User: A single arginine, on a strand of the Bacillaceae cell division protein ZapA, faces acidic side chains from both chains of my antibody Fv.

The target is: MSGQDKTRATVDIYGQPYKIVGTESTSHIRLVASIVDDKMREISKKNPYLDINKLAVLTAVNIVNEYVKLKEEYEMLEKKLHQKEE

The starting design is: VH: QVHLVQSGAEVKEPGSSVTVSCKASGGNFKMSVISWVRQAPGQGLEWMGGIILMFGTTTSAQRFQGRVTFTADESTTTVYMDLSSLRSDDTAVYYCARAELELAINRPGPAGYFFDSWGQGTLVTVSS VL: EIVMTQSPATLSLSSGERATLSCRASRSVNKDVAWYQQKPGQAPRLLIYDASTRETGFSARFAGSGSGTEFTLTISSLQSEDSAIYYCQQYDYGTPPTFGQGTKVEIK

Computed backbone of the complex, before any changes:
Amino acid sequence: MSGQDKTRATVDIYGQPYKIVGTESTSHIRLVASIVDDKMREISKKNPYLDINKLAVLTAVNIVNEYVKLKEEYEMLEKKLHQKEE
Amino acid sequence: QVHLVQSGAEVKEPGSSVTVSCKASGGNFKMSVISWVRQAPGQGLEWMGGIILMFGTTTSAQRFQGRVTFTADESTTTVYMDLSSLRSDDTAVYYCARAELELAINRPGPAGYFFDSWGQGTLVTVSS
Amino acid sequence: EIVMTQSPATLSLSSGERATLSCRASRSVNKDVAWYQQKPGQAPRLLIYDASTRETGFSARFAGSGSGTEFTLTISSLQSEDSAIYYCQQYDYGTPPTFGQGTKVEIK
């Protein structure tokens, strides 16, 4: 996708519409939105009286935790490839 | 389709304050960013600041900091601009203007604002 | 603050002519430029956003172009109802919105 053209997509996250804008494809934006929506609904099922603000914070914490773990795995894999090349 | 209707014209003394209201109808009120833009007689457009209704956050142009306040009443879908310490060069038409809240992916926070709906304008005259 | 400079200040043309309005940003704003039309006694009306996307309700005679620092609004066959002041506005991320000083288009 060209870095010059903007893409706008309207997505539904936890029952609320949002317009997202950027240079990512609409399919990418919808994928990101669906992952957030799925996680919010998963957490909400386990915590049915959690207000929307706390639900959003907890969702962010969970997703960032997964990101940190994946980043650590990526860095370890890079080190192994670098050592192998030496 | 958001429609914006503003309160009527005001004549004010120097040093006083004015409050201009802007009632929004249609669309989703919380999905709006309401800005205020003024136009002195025969002059161009000047952004004063505004409010992101989803978050309740406000921003003021540096020139108006300390003099302008933006508030909202969700129950009446009305936004207010309060401008204090009025002086003669504050004589202008004051517009409320709406942008749709757009969230930028790859950047923190909302995208920049372009205004797809405008109120009819409110003339505020500050006597010299 | 990003300064938006419009030229010319006034454009006087005959009906049916092509009007070309210029807008320059003091630094790159990518394609984050809108154009507004303002008729006497009326509020501004959104005409173009993202430099070239025409708002619903405006004729295809209106076309916007540009990227970076140079932007153009073209009216391909000027009509009497196009007589107005046209403003460009930048909305680059993280900056306060700023408007050009306007170009007045009038019919001879």

How do they meet?

Expert: All structures and outcomes here are computed, not measured. Numbering runs sequentially along each chain, not by an antibody scheme, and residues without a chain label are ZapA's.

That arginine, Arg8, forms salt bridges with heavy-chain Glu102 and light-chain Asp50. Nearby, the antibody's CDR-H3 loop pairs its backbone with the strand carrying Lys19 and Val21.

User: Light-chain Tyr49, in the framework, grazes Arg8. What does Tyr49Arg do to predicted affinity?

Expert: Nothing meaningful. The new arginine puts a positive charge near Arg8, apparently at little cost. The starting design remains the incumbent, the best so far, on which each candidate is built and against which it is judged.

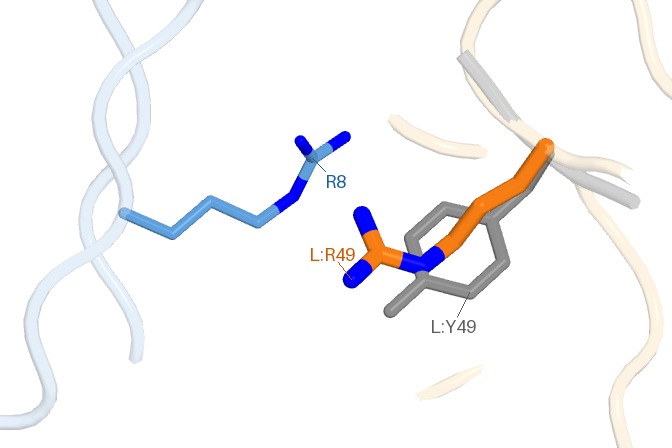
Light-chain Tyr49Arg beside Arg8, with the old side chain gray, the new one orange and target residues blue. Here and below, any dashes link polar atoms that lie close in one sampled model; some don't hold up in repeat predictions, and the text doesn't count them.

User: Heavy-chain Met31 in CDR-H1 rests against Tyr18, and light-chain Asp32 in CDR-L1 pairs with Lys6. Is heavy-chain Met31Val/light-chain Asp32Glu beneficial, detrimental or neutral?

Expert: Neutral in the predictions, so it is not kept. Valine leaves Tyr18 and only brushes Pro17, while glutamate keeps the salt bridge and lies against Lys6. Both may be harmless, or their effects may cancel.

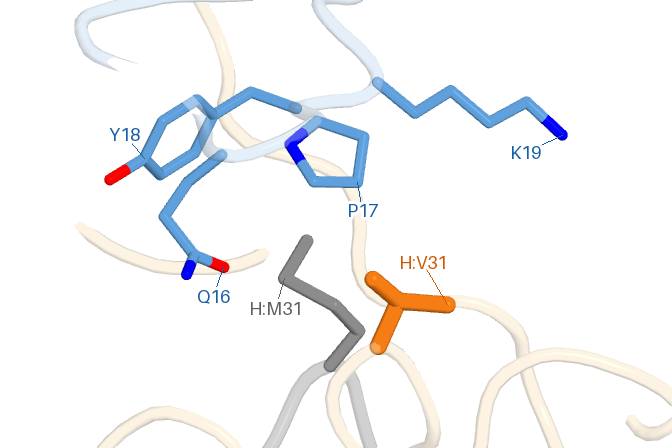
Heavy-chain Met31Val near Pro17 and Tyr18.

User: Heavy-chain Glu100 in CDR-H3 lies against Lys19 in a salt bridge. Does Glu100Tyr raise, lower or preserve binding?

Expert: It is predicted to preserve it, and the incumbent stays. Tyrosine still leans on Lys19 without pairing charges, suggesting that this salt bridge is replaceable.

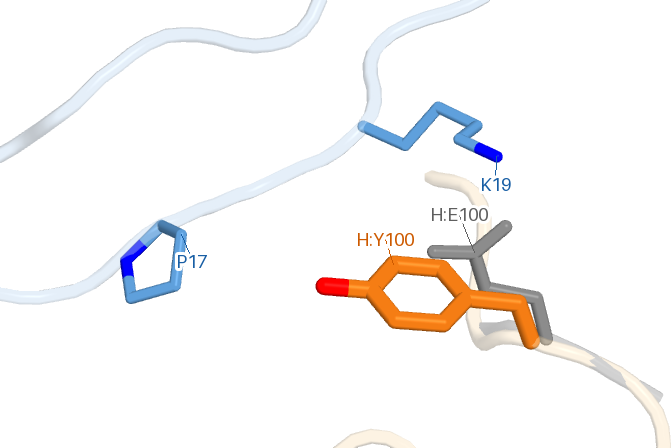
Heavy-chain Glu100Tyr with Pro17 and Lys19.

User: Heavy-chain Leu103 in CDR-H3 sits against Tyr18 and makes backbone hydrogen bonds with Lys19 and Val21. Can Leu103Glu be regarded as beneficial?

Expert: No, it is predicted to be detrimental. The backbone bonds survive, but the Tyr18 contact goes. A carboxylate is probably a poor replacement for a hydrophobic side chain beside that aromatic ring.

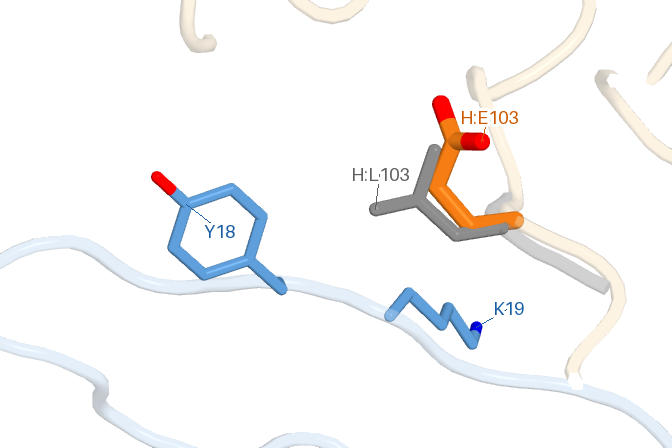
Heavy-chain Leu103Glu with Tyr18 and Lys19.

User: In CDR-H3, heavy-chain Leu101 skims Lys19, while heavy-chain Glu102 contacts both Lys19 and its salt-bridge partner Arg8. Is the Leu101Ile/Glu102Pro candidate a worse binder than the incumbent?

Expert: Yes, it is predicted to bind far worse. No reliable bound arrangement emerges, so the new contacts are unknown. Proline removes the charge and may distort the loop, but neither substitution is tested alone.

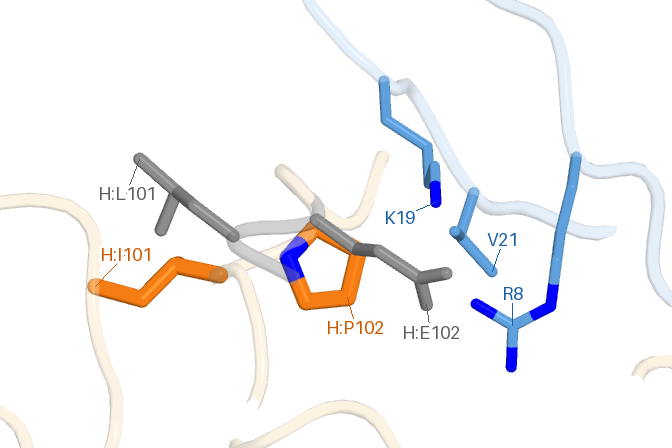
Heavy-chain Leu101Ile/Glu102Pro with Arg8, Lys19 and Val21.

User: Heavy-chain Ile105 in CDR-H3 touches Ile20 and Glu24 and pairs backbones with Val21. Light-chain Asp50 in CDR-L2 bridges to Arg8. What does heavy-chain Ile105Thr/light-chain Asp50Ile do to affinity?

Expert: It lowers predicted affinity sharply, and the antibody cannot be placed with confidence. Losing hydrophobic bulk and an acidic partner for Arg8 could both contribute.

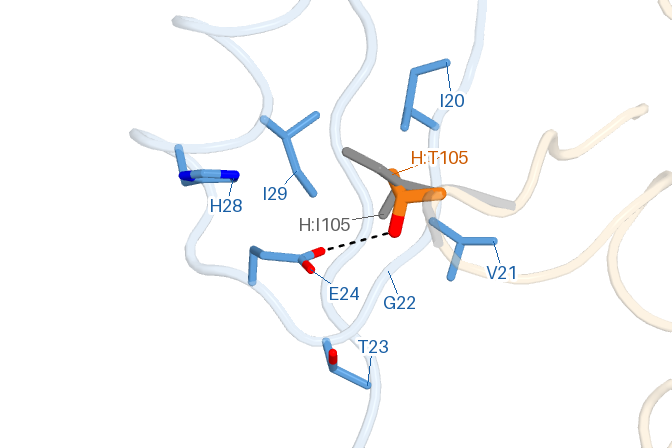
Heavy-chain Ile105Thr near Ile20, Val21 and Glu24.

User: Heavy-chain Leu101 makes only that glancing contact with Lys19. Which label fits Leu101Ala: beneficial, detrimental or neutral?

Expert: Neutral, as computed, leaving the incumbent in place. Alanine touches Lys19 just as lightly, so leucine's bulk seems unnecessary.

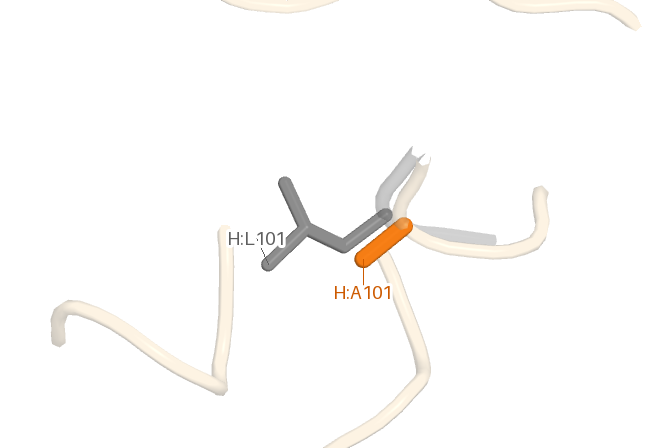
Heavy-chain Leu101Ala, with no target residue close enough to draw.

User: Consider heavy-chain Glu100Ile/Leu101Val, replacing both the salt-bridge partner of Lys19 and the leucine that skims it. Does it raise, lower or preserve binding?

Expert: It preserves modelled binding and is not adopted. Isoleucine rests on Lys19, valine grazes it, and heavy-chain Asn106 gains hydrogen bonds to Thr23. Again, contact with this lysine seems to suffice without an opposite charge.

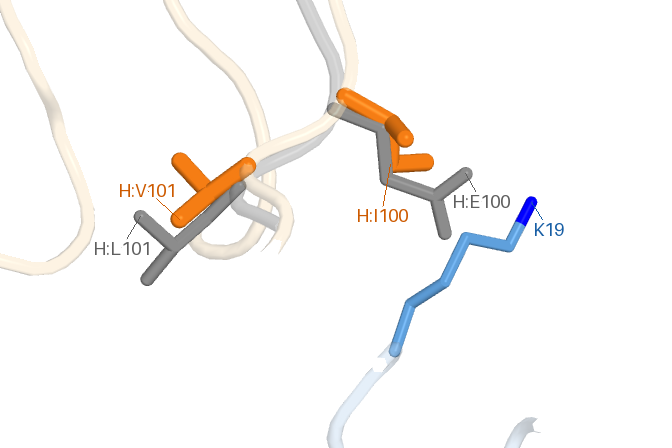
Heavy-chain Glu100Ile/Leu101Val beside Lys19.

User: Light-chain Lys31 in CDR-L1 forms a salt bridge with Asp5. Can Lys31Arg be regarded as beneficial?

Expert: No, it is predicted to be inconsequential, so lysine stays. Arginine gives up the bridge and merely brushes Gly3 and Gln4. Pairing with Asp5 probably contributes little.

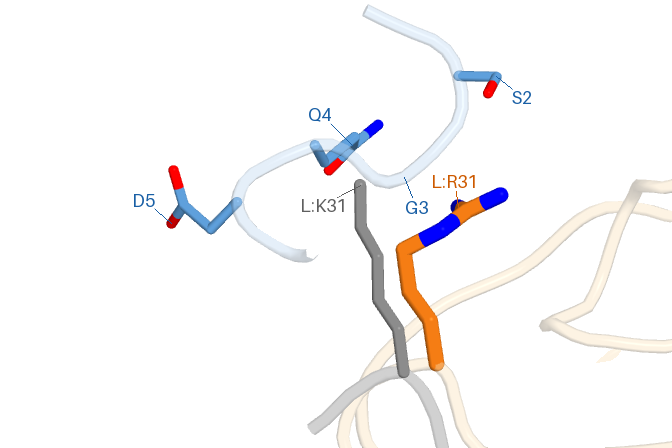
Light-chain Lys31Arg near Gly3, Gln4 and Asp5.

User: Heavy-chain Leu103Gly/light-chain Tyr49Ser replaces the leucine against Tyr18 and the tyrosine grazing Arg8. Does this candidate bind worse than the incumbent?

Expert: Yes, far worse by prediction, with no trustworthy model of the complex. Glycine removes the side chain and may loosen the paired backbone. That fits the result with glutamate there, although the serine may share the blame.

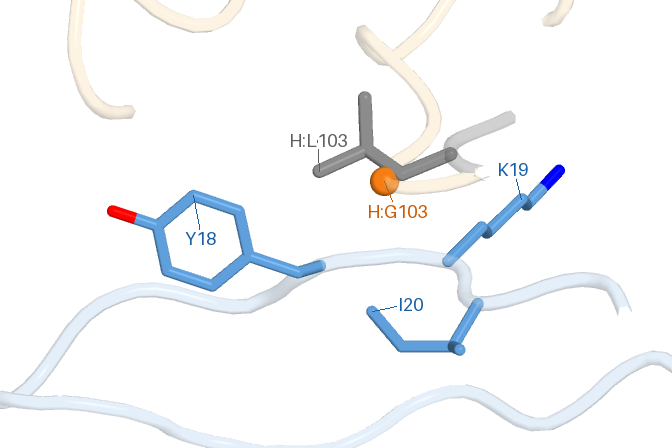
Heavy-chain Leu103Gly with Tyr18, Lys19 and Ile20.

User: Further along CDR-H3, heavy-chain Asn106 lightly touches Thr23 and Glu24, and heavy-chain Ala111 just reaches Val21. What does Asn106Asp/Ala111Tyr do to affinity?

Expert: It raises predicted affinity, and this candidate becomes the incumbent. Aspartate hydrogen-bonds to the backbone and side chain of Thr23, while tyrosine settles against Lys6 and Val21. Firming up marginal contacts likely explains the gain, though the credit cannot be divided.

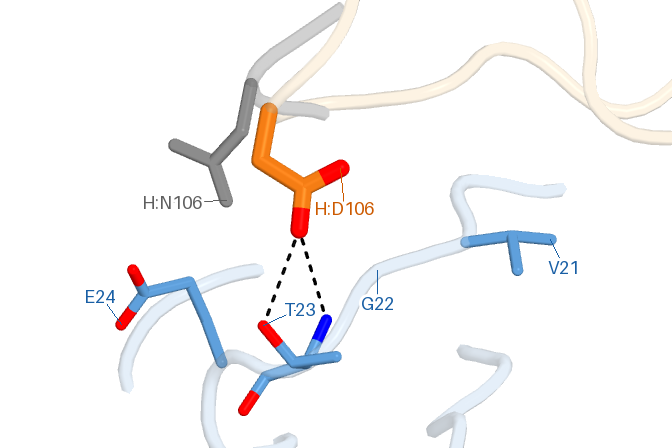
Heavy-chain Asn106Asp near Gly22, Thr23 and Glu24.

User: Heavy-chain Ile105 now nestles among Ile20 and the helix residues Ile29 and Val32, and heavy-chain Met31 still meets Tyr18. Is Met31Leu/Ile105His beneficial, detrimental or neutral?

Expert: Strongly detrimental, as modelled. Leucine only grazes Pro17. Histidine keeps Ile20 and the backbone bond to Val21, but trades the helix for Gly22 and Glu24. Its polar ring plausibly suits that hydrophobic patch poorly, though its effect is not isolated.

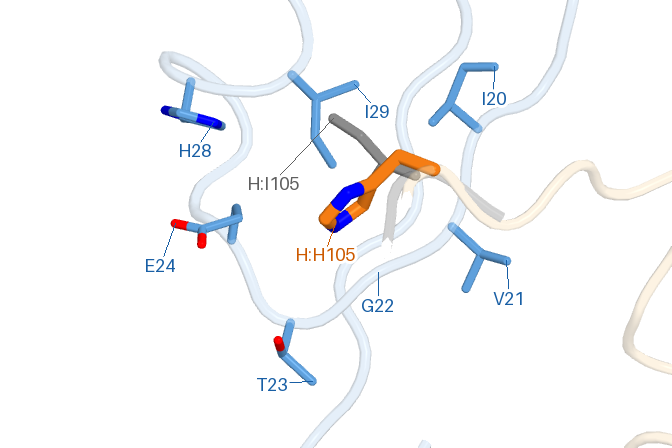
Heavy-chain Ile105His with Ile20, Gly22, Glu24 and Ile29.

User: Heavy-chain Phe114 in CDR-H3 presses against Arg8. Does Phe114Met raise, lower or preserve binding?

Expert: It raises predicted binding and is carried forward. Methionine scarcely reaches Arg8. Elsewhere, heavy-chain Met31 gains contact with Pro17, and light-chain Asp50 gains a salt bridge to Lys6 as heavy-chain Tyr111 leaves that lysine. The interface may be resettling, but the contacts give no clear explanation.

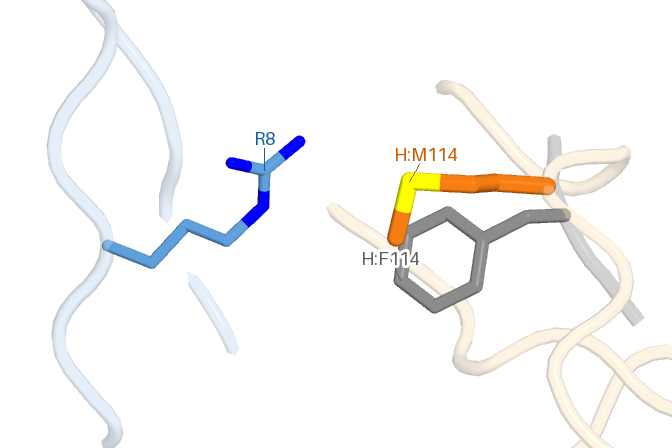
Heavy-chain Phe114Met beside Arg8.

User: Also in CDR-H3, heavy-chain Ala104 brushes Val21, and heavy-chain Pro110 has no consistent contact with ZapA. Can Ala104Ser/Pro110Val be regarded as beneficial?

Expert: Yes, it is predicted to be beneficial and gives a new incumbent. Serine still only brushes Val21, and valine finds no lasting partner. Heavy-chain Ile105 firms up its contact with Ile20, while light-chain Asp50 loses its bridge to Lys6. These shifts do not explain the gain; altered loop shape is one possibility.

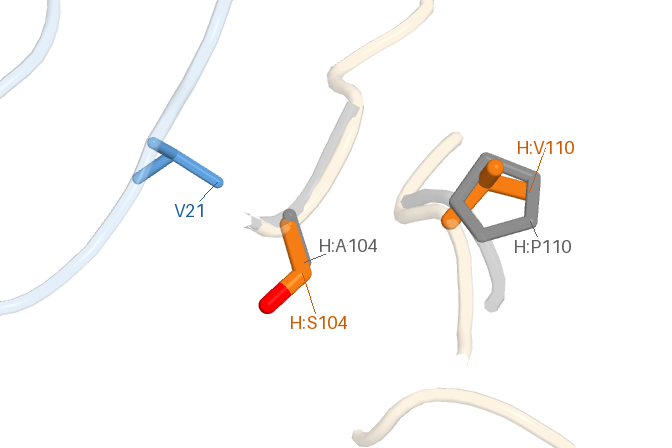
Heavy-chain Ala104Ser/Pro110Val with Val21.

User: Heavy-chain Met31 now covers Pro17 and Tyr18. Heavy-chain Glu102 lies against Arg8, Lys19 and Val21, still bridging to the arginine. Is Met31Thr/Glu102Gln worse than the incumbent?

Expert: Yes, it is expected to bind worse. Threonine retains only a light touch on Pro17. Glutamine keeps Lys19 and Val21 but offers Arg8 just a hydrogen bond, and heavy-chain Glu100 loses its bridge to Lys19. Since an earlier candidate tolerates losing this methionine, the missing charge is the likelier cause, though unproven.

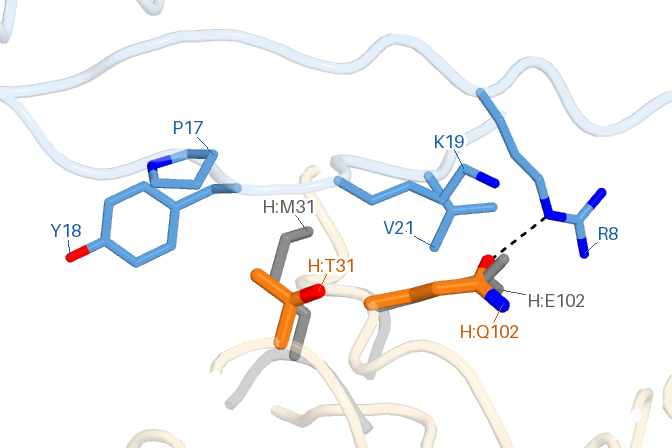
Heavy-chain Met31Thr/Glu102Gln with Arg8, Pro17, Tyr18 and Lys19.

User: Light-chain Asp32 still forms its salt bridge with Lys6. What does Asp32Tyr do to affinity?

Expert: It greatly lowers computed affinity. Tyrosine lies against Lys6 and hydrogen-bonds to it, and heavy-chain Glu102 gains a bridge to Lys19, but these do not compensate. With glutamate tolerated here in an earlier pair, negative charge appears to be what matters, though tyrosine's bulk may also hurt.

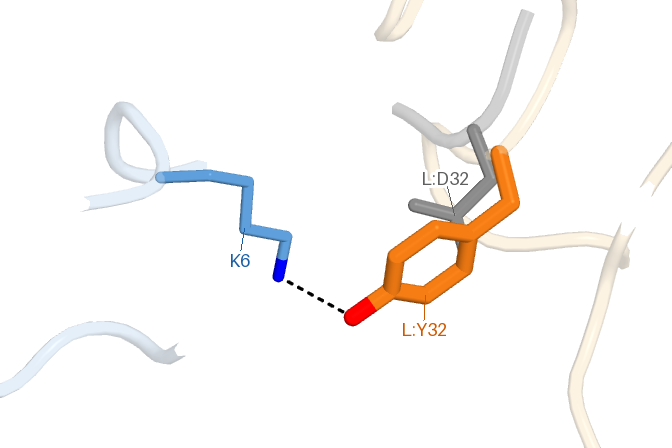
Light-chain Asp32Tyr beside Lys6.

User: Which design is best overall?

Expert: The one carrying heavy-chain Ala104Ser/Asn106Asp/Pro110Val/Ala111Tyr/Phe114Met, all in CDR-H3. It is predicted to bind far better than the start, with a confidently modelled interface.

Its sequence is: VH: QVHLVQSGAEVKEPGSSVTVSCKASGGNFKMSVISWVRQAPGQGLEWMGGIILMFGTTTSAQRFQGRVTFTADESTTTVYMDLSSLRSDDTAVYYCARAELELSIDRPGVYGYMFDSWGQGTLVTVSS VL: EIVMTQSPATLSLSSGERATLSCRASRSVNKDVAWYQQKPGQAPRLLIYDASTRETGFSARFAGSGSGTEFTLTISSLQSEDSAIYYCQQYDYGTPPTFGQGTKVEIK

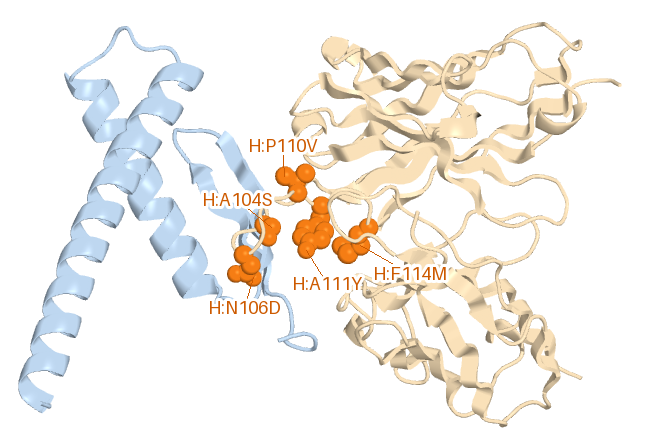
The whole final complex, with ZapA pale blue, the antibody pale orange and side chains that differ from the start as orange spheres.

User: What does this target want from a binder?

Expert: The predictions favor a CDR-H3 backbone paired with Lys19 and Val21, supported by hydrophobic side chains: heavy-chain Leu103 against Tyr18, and heavy-chain Ile105 against Ile20, Ile29 and Val32. They also favor acids facing ZapA's basic residues, most clearly light-chain Asp32 at Lys6, and probably heavy-chain Glu102 and light-chain Asp50 at Arg8.

On the heavy chain, they reward a hydrogen-bond acceptor at 106 together with an aromatic at 111, methionine at 114, and serine at 104 together with valine at 110. Heavy-chain positions 100 and 101 and light-chain position 31 look permissive.

They argue against removing the acids facing Lys6 and Arg8, putting polar side chains at heavy-chain 103 or 105, or introducing proline or glycine at heavy-chain 102 or 103, respectively. Of these warnings, only heavy-chain Leu103Glu and light-chain Asp32Tyr rest on single substitutions; the rest are inferred from pairs.